Student: The target is an SMI1/KNR4 family protein from an unclassified Streptomyces.

Target sequence: MRELGAGELLDATGVVTLPEGGFWDWEVVHWTPAELRLRAGYDLTYHHELELILAGATLVRCPDMFHDPVFRAPSAAEGAAVAGWLGESPPLLIAFDADAGGAEPMPCLVAAEGIGGILLRGE

Starting minibinder sequence: MKIFTLTRKDDDTFELRAGDRTYTLDRDEVENLLEILRSLAPGYTLIETIYDAADDEWRFVFVPDQ

Modelled complex:
Amino acid sequence: MRELGAGELLDATGVVTLPEGGFWDWEVVHWTPAELRLRAGYDLTYHHELELILAGATLVRCPDMFHDPVFRAPSAAEGAAVAGWLGESPPLLIAFDADAGGAEPMPCLVAAEGIGGILLRGE
Amino acid sequence: MKIFTLTRKDDDTFELRAGDRTYTLDRDEVENLLEILRSLAPGYTLIETIYDAADDEWRFVFVPDQ
Repeated sequence: MRELGAGELLDATGVVTLPEGGFWDWEVVHWTPAELRLRAGYDLTYHHELELILAGATLVRCPDMFHDPVFRAPSAAEGAAVAGWLGESPPLLIAFDADAGGAEPMPCLVAAEGIGGILLRGE
Repeated sequence: MKIFTLTRKDDDTFELRAGDRTYTLDRDEVENLLEILRSLAPGYTLIETIYDAADDEWRFVFVPDQ
């Protein structure tokens, strides 16, 4: 088990970068006023290999189960819309497109105060 | 589509509005919020949560399962 900080999880432009591994299955474990917690792994039926923790998540637009997220920078329009909804620009805005079973990937956004992670390699 | 709201009333007390039902939740119950929401919206998937700082309130949007 290894703790991951924002410096390990974000590149210079704020795009999420994951450790090496097949993180195909994702689900929301925890949605509370204090945090959003996601878990991920190759097959969540048996075990998960990663948890992402979004502290102070004030906007969450993602399904509670999804696959194969493609992390990207938020667009200028997305940033402006989120700032309009929240009344201010969030300290952190994470964007990704996820397979949620529809015909096209679903665009997802998380506005938060911070990001951390837990890497659970193997047994 | 279903929309539920959670409003913070004080540091330890929250009001969950789910359709025409209203529930009072404490901090321990809010730690299990996702399970509570899922039990109130069977056959639905939570896809969006937005916080409104003016009312200290979260809005949860559910759509039918695929």

All structures and binding changes here are computed predictions, not measurements.

What happens when the binder takes K9L, E31N and T49W?

Tutor: The variant ranks about the same as the start, which remains the running best. On strand 4, W49 keeps threonine's contact with target W31 and backbone hydrogen bond to V60, adding packing against V28 and V60. On helix 1, N31 still bonds to target H30, now through backbone, and meets T32. Position 9 makes no steady contact, and binder W58 loses target P33. Gains and losses may cancel.

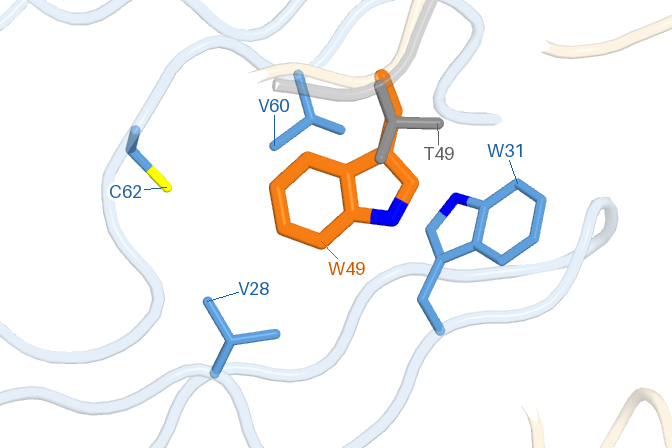
T49W, with the old side chain gray, the new one orange, and target V28, W31, V60 and C62 blue. Dashes in these pictures mark polar contacts in a single prediction; the description keeps to bonds found in a majority of the models.

Student: What about L46Q on strand 4?

Tutor: It is predicted to bind far worse. Leucine rests against target W31, whereas with glutamine the binder cannot be placed reliably. A polar amide probably suits that aromatic surface poorly.

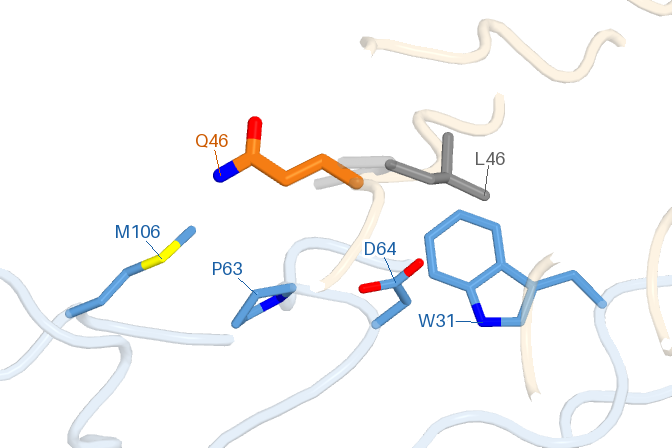
L46Q laid onto the earlier pose, with target W31, P63, D64 and M106.

Student: And L33F, L34M and R38W, all on helix 1?

Tutor: They come out far behind. Originally, L33 grazes target W31, L34 lies against target V28, and R38 bonds to the V28 backbone and forms a salt bridge with target D64. The variant's placement is uncertain. Added bulk or the lost charge could be responsible, but no edit is isolated.

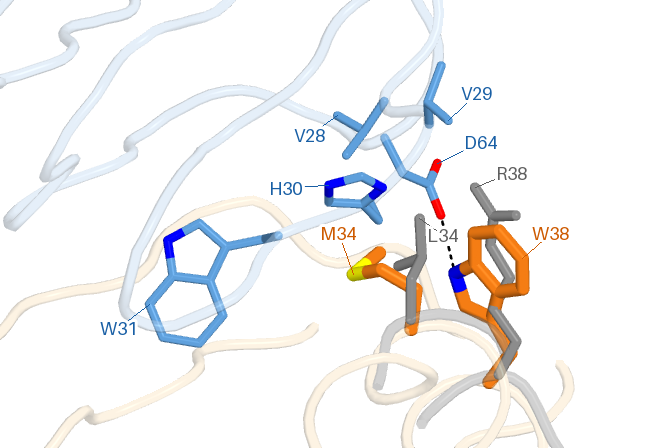
L34M and R38W near target V28, H30, W31 and D64.

Student: How do E29D, L33V and T49W fare?

Tutor: This variant ranks better and becomes the running best. V33 settles against target W31, which leucine only skims, and W49 adds packing with target L36 and V60 while keeping its backbone bond. Position 29, on helix 1, has no steady contact, and binder L34 loses target V28. A closer hydrophobic fit may help, but the earlier combination containing T49W brings no gain, so credit goes to the set.

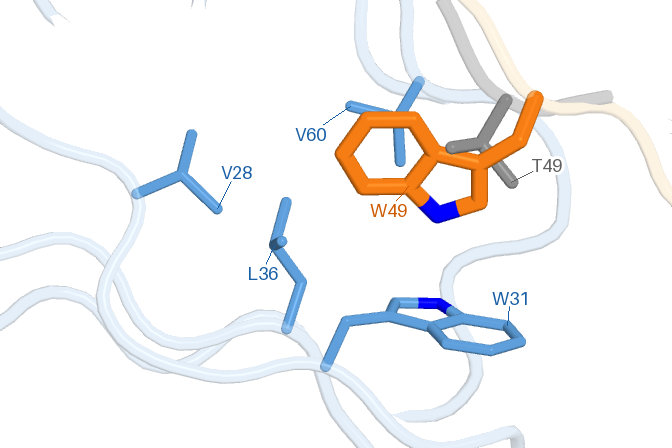
T49W among target V28, W31, L36 and V60.

Student: Building on that, what do L34M, Y51H and F60Y do?

Tutor: Predicted binding is far worse. In the running best, L34 and strand 5's F60 both contact target W31, while Y51 on strand 4 packs and pairs backbones with target T58. The variant has no dependable bound structure, so the contacts cannot single out a cause.

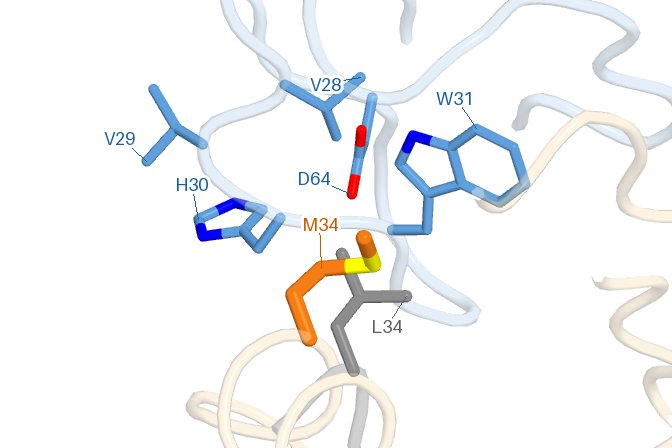
L34M near target V28, H30 and W31.

Student: What about L6W, L46H and I50S?

Tutor: These rank far worse, leaving the binding arrangement unclear. Beforehand, L6 on strand 1 meets target W31, L46 brushes target C62, P63 and D64, and I50 on strand 4 lies against target L59 and W85. Serine may give up hydrophobic packing, or tryptophan may crowd its site.

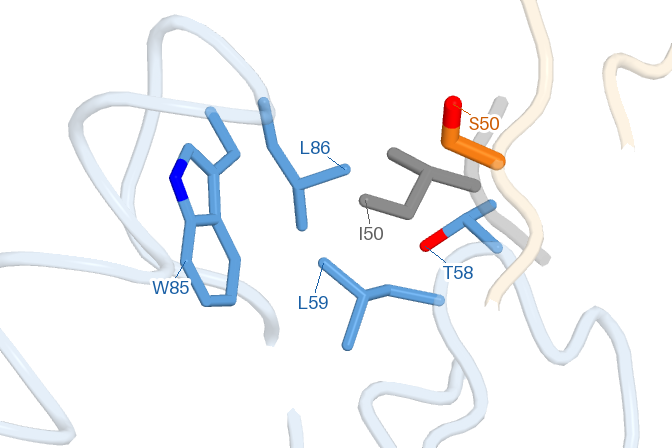
I50S beside target T58, L59, W85 and L86.

Student: And W58E alone, on strand 5?

Tutor: It falls far behind in the prediction. Tryptophan covers target W31 and P33, and with glutamate no convincing complex emerges. These nonpolar rings likely favor a broad aromatic partner over a charge that is costly to bury.

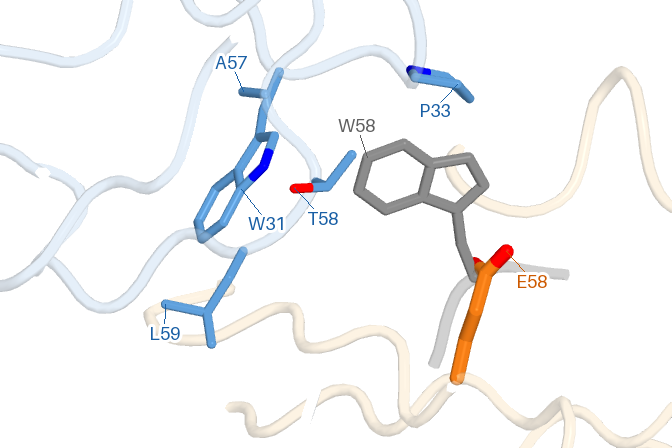
W58E near target W31, P33 and T58.

Student: How does R38K compare?

Tutor: It ranks about level, so arginine stays. Lysine lies against target D64 and preserves the salt bridge, suggesting that either positive side chain serves.

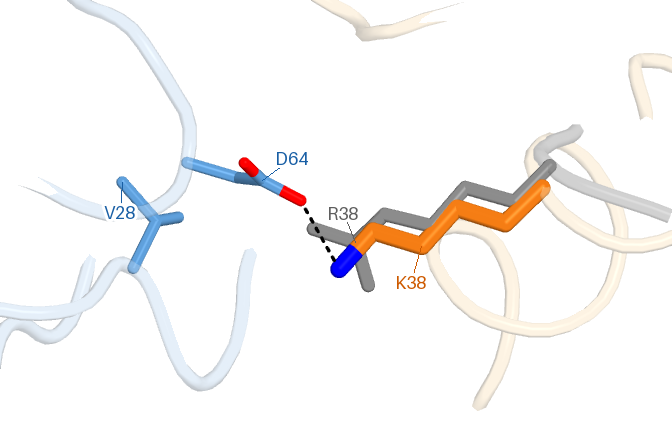
R38K with target V28 and D64.

Student: What does I47T do on strand 4?

Tutor: Predicted binding hardly changes, and isoleucine is kept. Both residues form a backbone hydrogen bond with target C62, an interaction that does not directly involve the side chain.

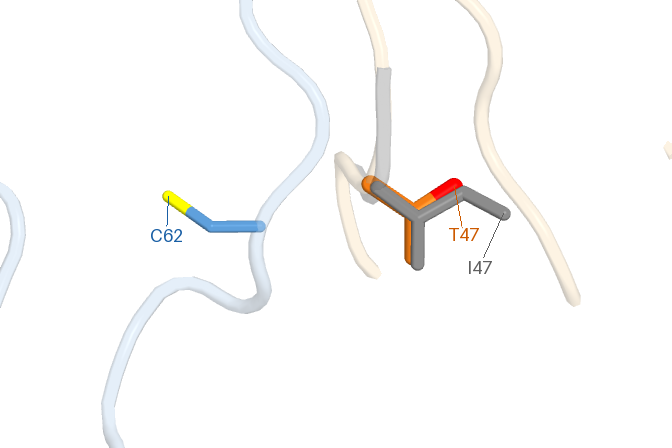
I47T beside target C62.

Student: And E31D?

Tutor: It comes out about even and is not carried forward. Glutamate hydrogen-bonds to target H30, while the shorter aspartate only brushes H30 and T32. That bond seems to contribute little.

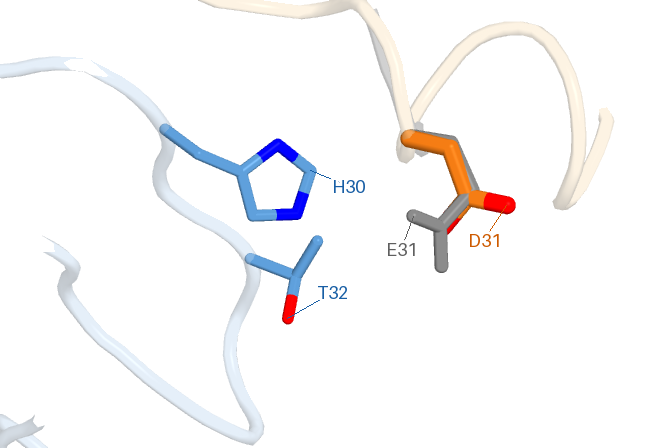
E31D with target H30 and T32.

Student: What about R8A on strand 1?

Tutor: The ranking is much the same, so R8 remains. Neither residue contacts the target steadily, which probably explains why trimming the side chain matters so little.

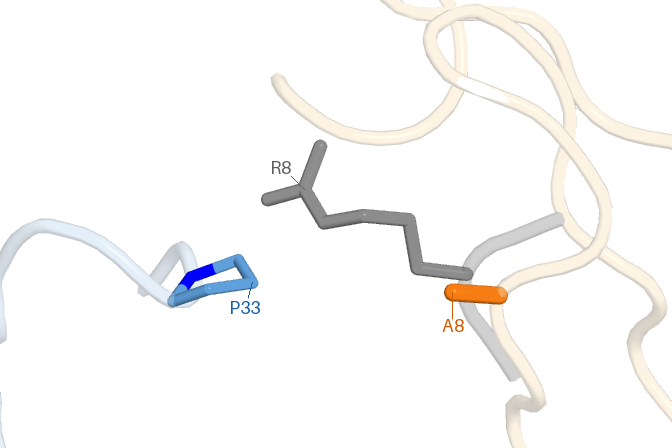
R8A with target P33.

Student: How does E48Q on strand 4 fare?

Tutor: It is predicted to bind better and joins the running best. Glutamine still lies against target R61, but a hydrogen bond replaces the salt bridge. Elsewhere, binder F14 and V30 gain contacts with target P33 and T32 respectively, while binder W49 loses target L36. A neutral amide may be easier to bury, though the contacts do not clearly explain the gain.

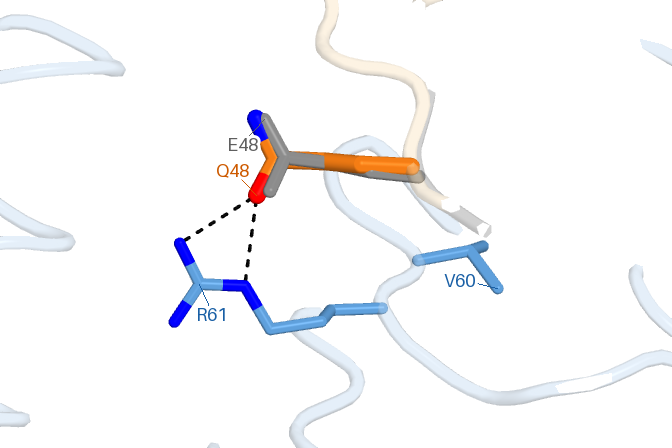
E48Q beside target V60 and R61.

Student: From there, what about E31A, R38I and Q48F?

Tutor: The variant ranks far worse and cannot be docked with confidence. It removes the side chains that hydrogen-bond to target H30 and R61 and pair with target D64. Leaving those polar groups with nonpolar neighbors could be costly, but each edit's share is unknown.

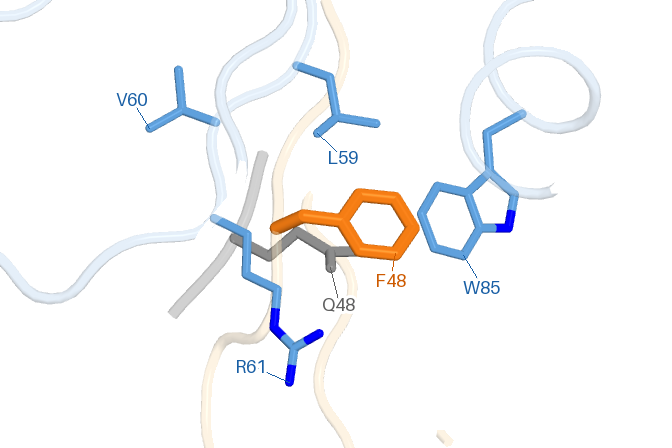
Q48F near target L59, V60, R61 and W85.

Student: And I50W?

Tutor: It comes out ahead, giving a new running best. Tryptophan retains isoleucine's contacts with target L59 and W85 and extends to L86, on a target helix. Binder Q48 also meets target W85, although binder L6, F14 and V30 lose their packing against the target. The larger ring plausibly covers this hydrophobic patch more fully.

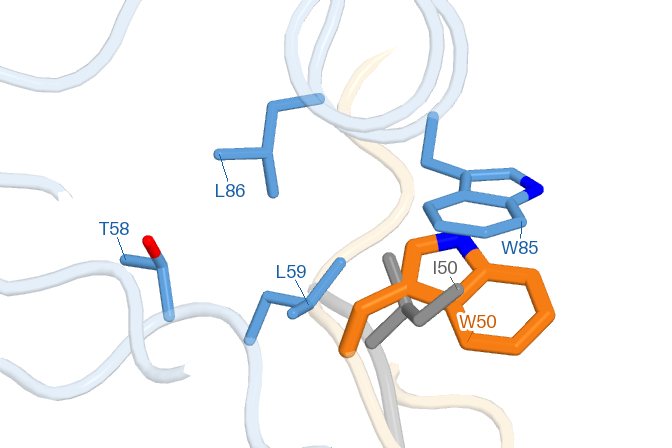
I50W beside target T58, L59, W85 and L86.

Student: What happens with Y51P?

Tutor: It is predicted to bind far worse, with no trustworthy placement. Y51 shares a backbone hydrogen bond with target T58. Proline lacks an amide hydrogen and constrains the backbone, so it probably disrupts the strand pairing.

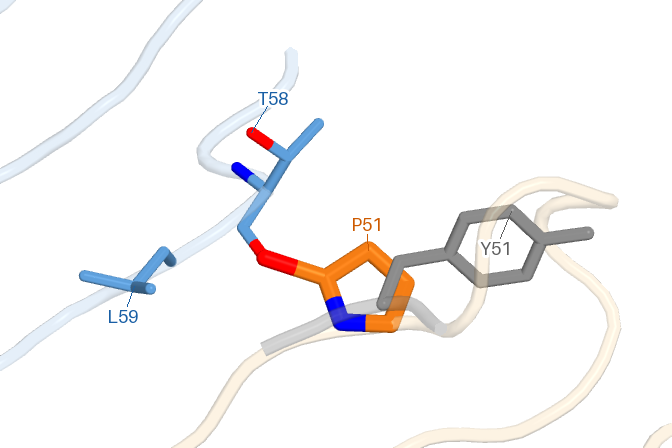
Y51P with target T58 and L59.

Student: How about K9L by itself?

Tutor: It ranks about the same, and lysine stays. This strand 1 position has no lasting target contact with either side chain.

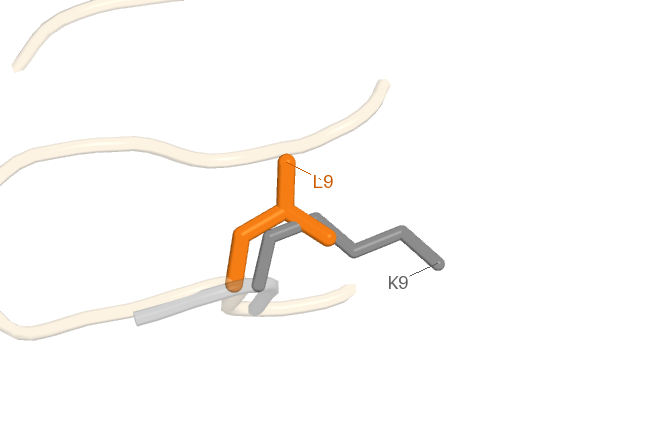
K9L, with no target residue close enough to draw.

Student: And D52N on strand 4?

Tutor: The prediction is essentially unchanged, so aspartate is retained. Both residues merely graze target W85, and the charge appears unimportant there.

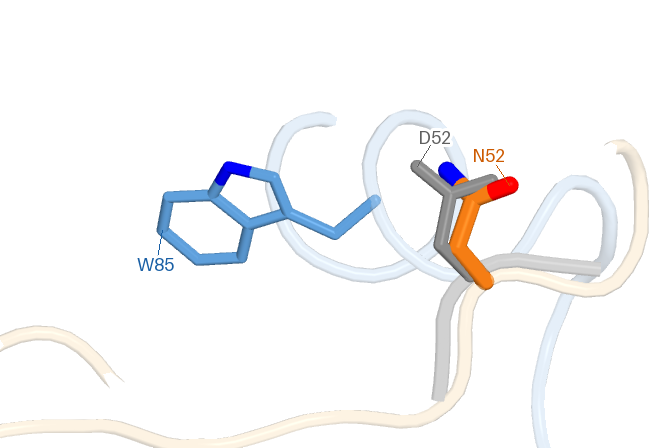
D52N near target W85.

Student: What does L34E do?

Tutor: It comes out far behind. Leucine sits against target W31, and with glutamate the binder's position becomes uncertain. The likely problem is a charge where hydrophobic packing belongs.

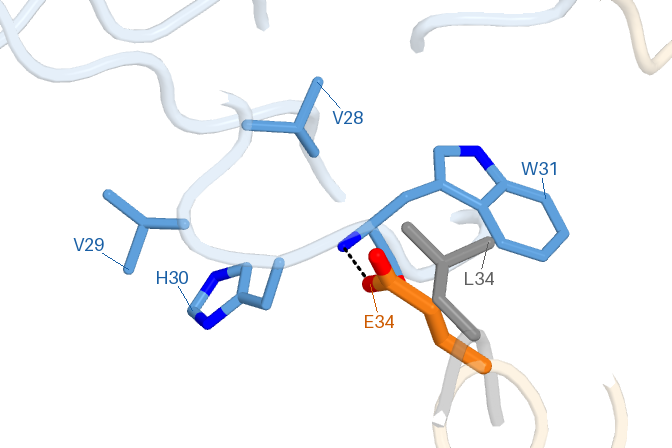
L34E near target V28, V29, H30 and W31.

Student: Which design is best overall?

Tutor: The one carrying E29D, L33V, E48Q, T49W and I50W. It ranks far better than the start, and its interface is confidently predicted.

Final sequence: MKIFTLTRKDDDTFELRAGDRTYTLDRDDVENVLEILRSLAPGYTLIQWWYDAADDEWRFVFVPDQ

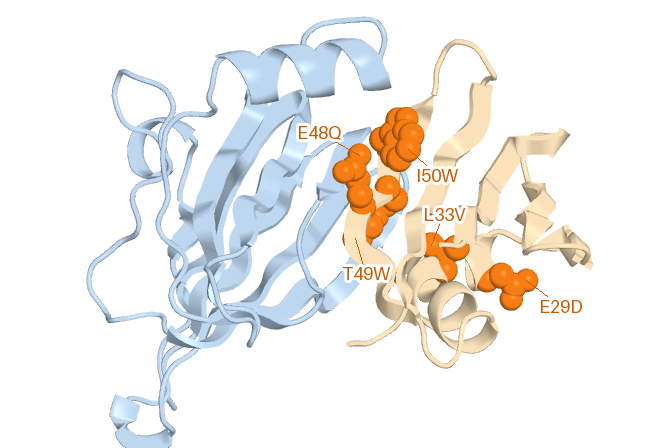
The final complex, with the target pale blue, the binder pale orange, and side chains that differ from the start as orange spheres.

Student: What does this target want from a binder?

Tutor: The predictions favor a binder strand paired with the target's strand, through backbone bonds from binder 49 and 51 to target V60 and T58. They also favor hydrophobic cover for target W31, supplied by aliphatic V33 and L34 and aromatic W49, W58 and F60. At binder 50, a large aromatic suits the patch formed by target L59, W85 and L86.

Around that core, they favor arginine or lysine at binder 38, facing target D64, and glutamine over glutamate at 48, beside target R61. Binder positions 8, 9, 31, 47 and 52 tolerate the single edits tried.

The clearest things to avoid are negative charge at 34 or 58, a polar replacement for the leucine at 46, and proline at 51. Making 31, 38 and 48 nonpolar together is also strongly disfavored.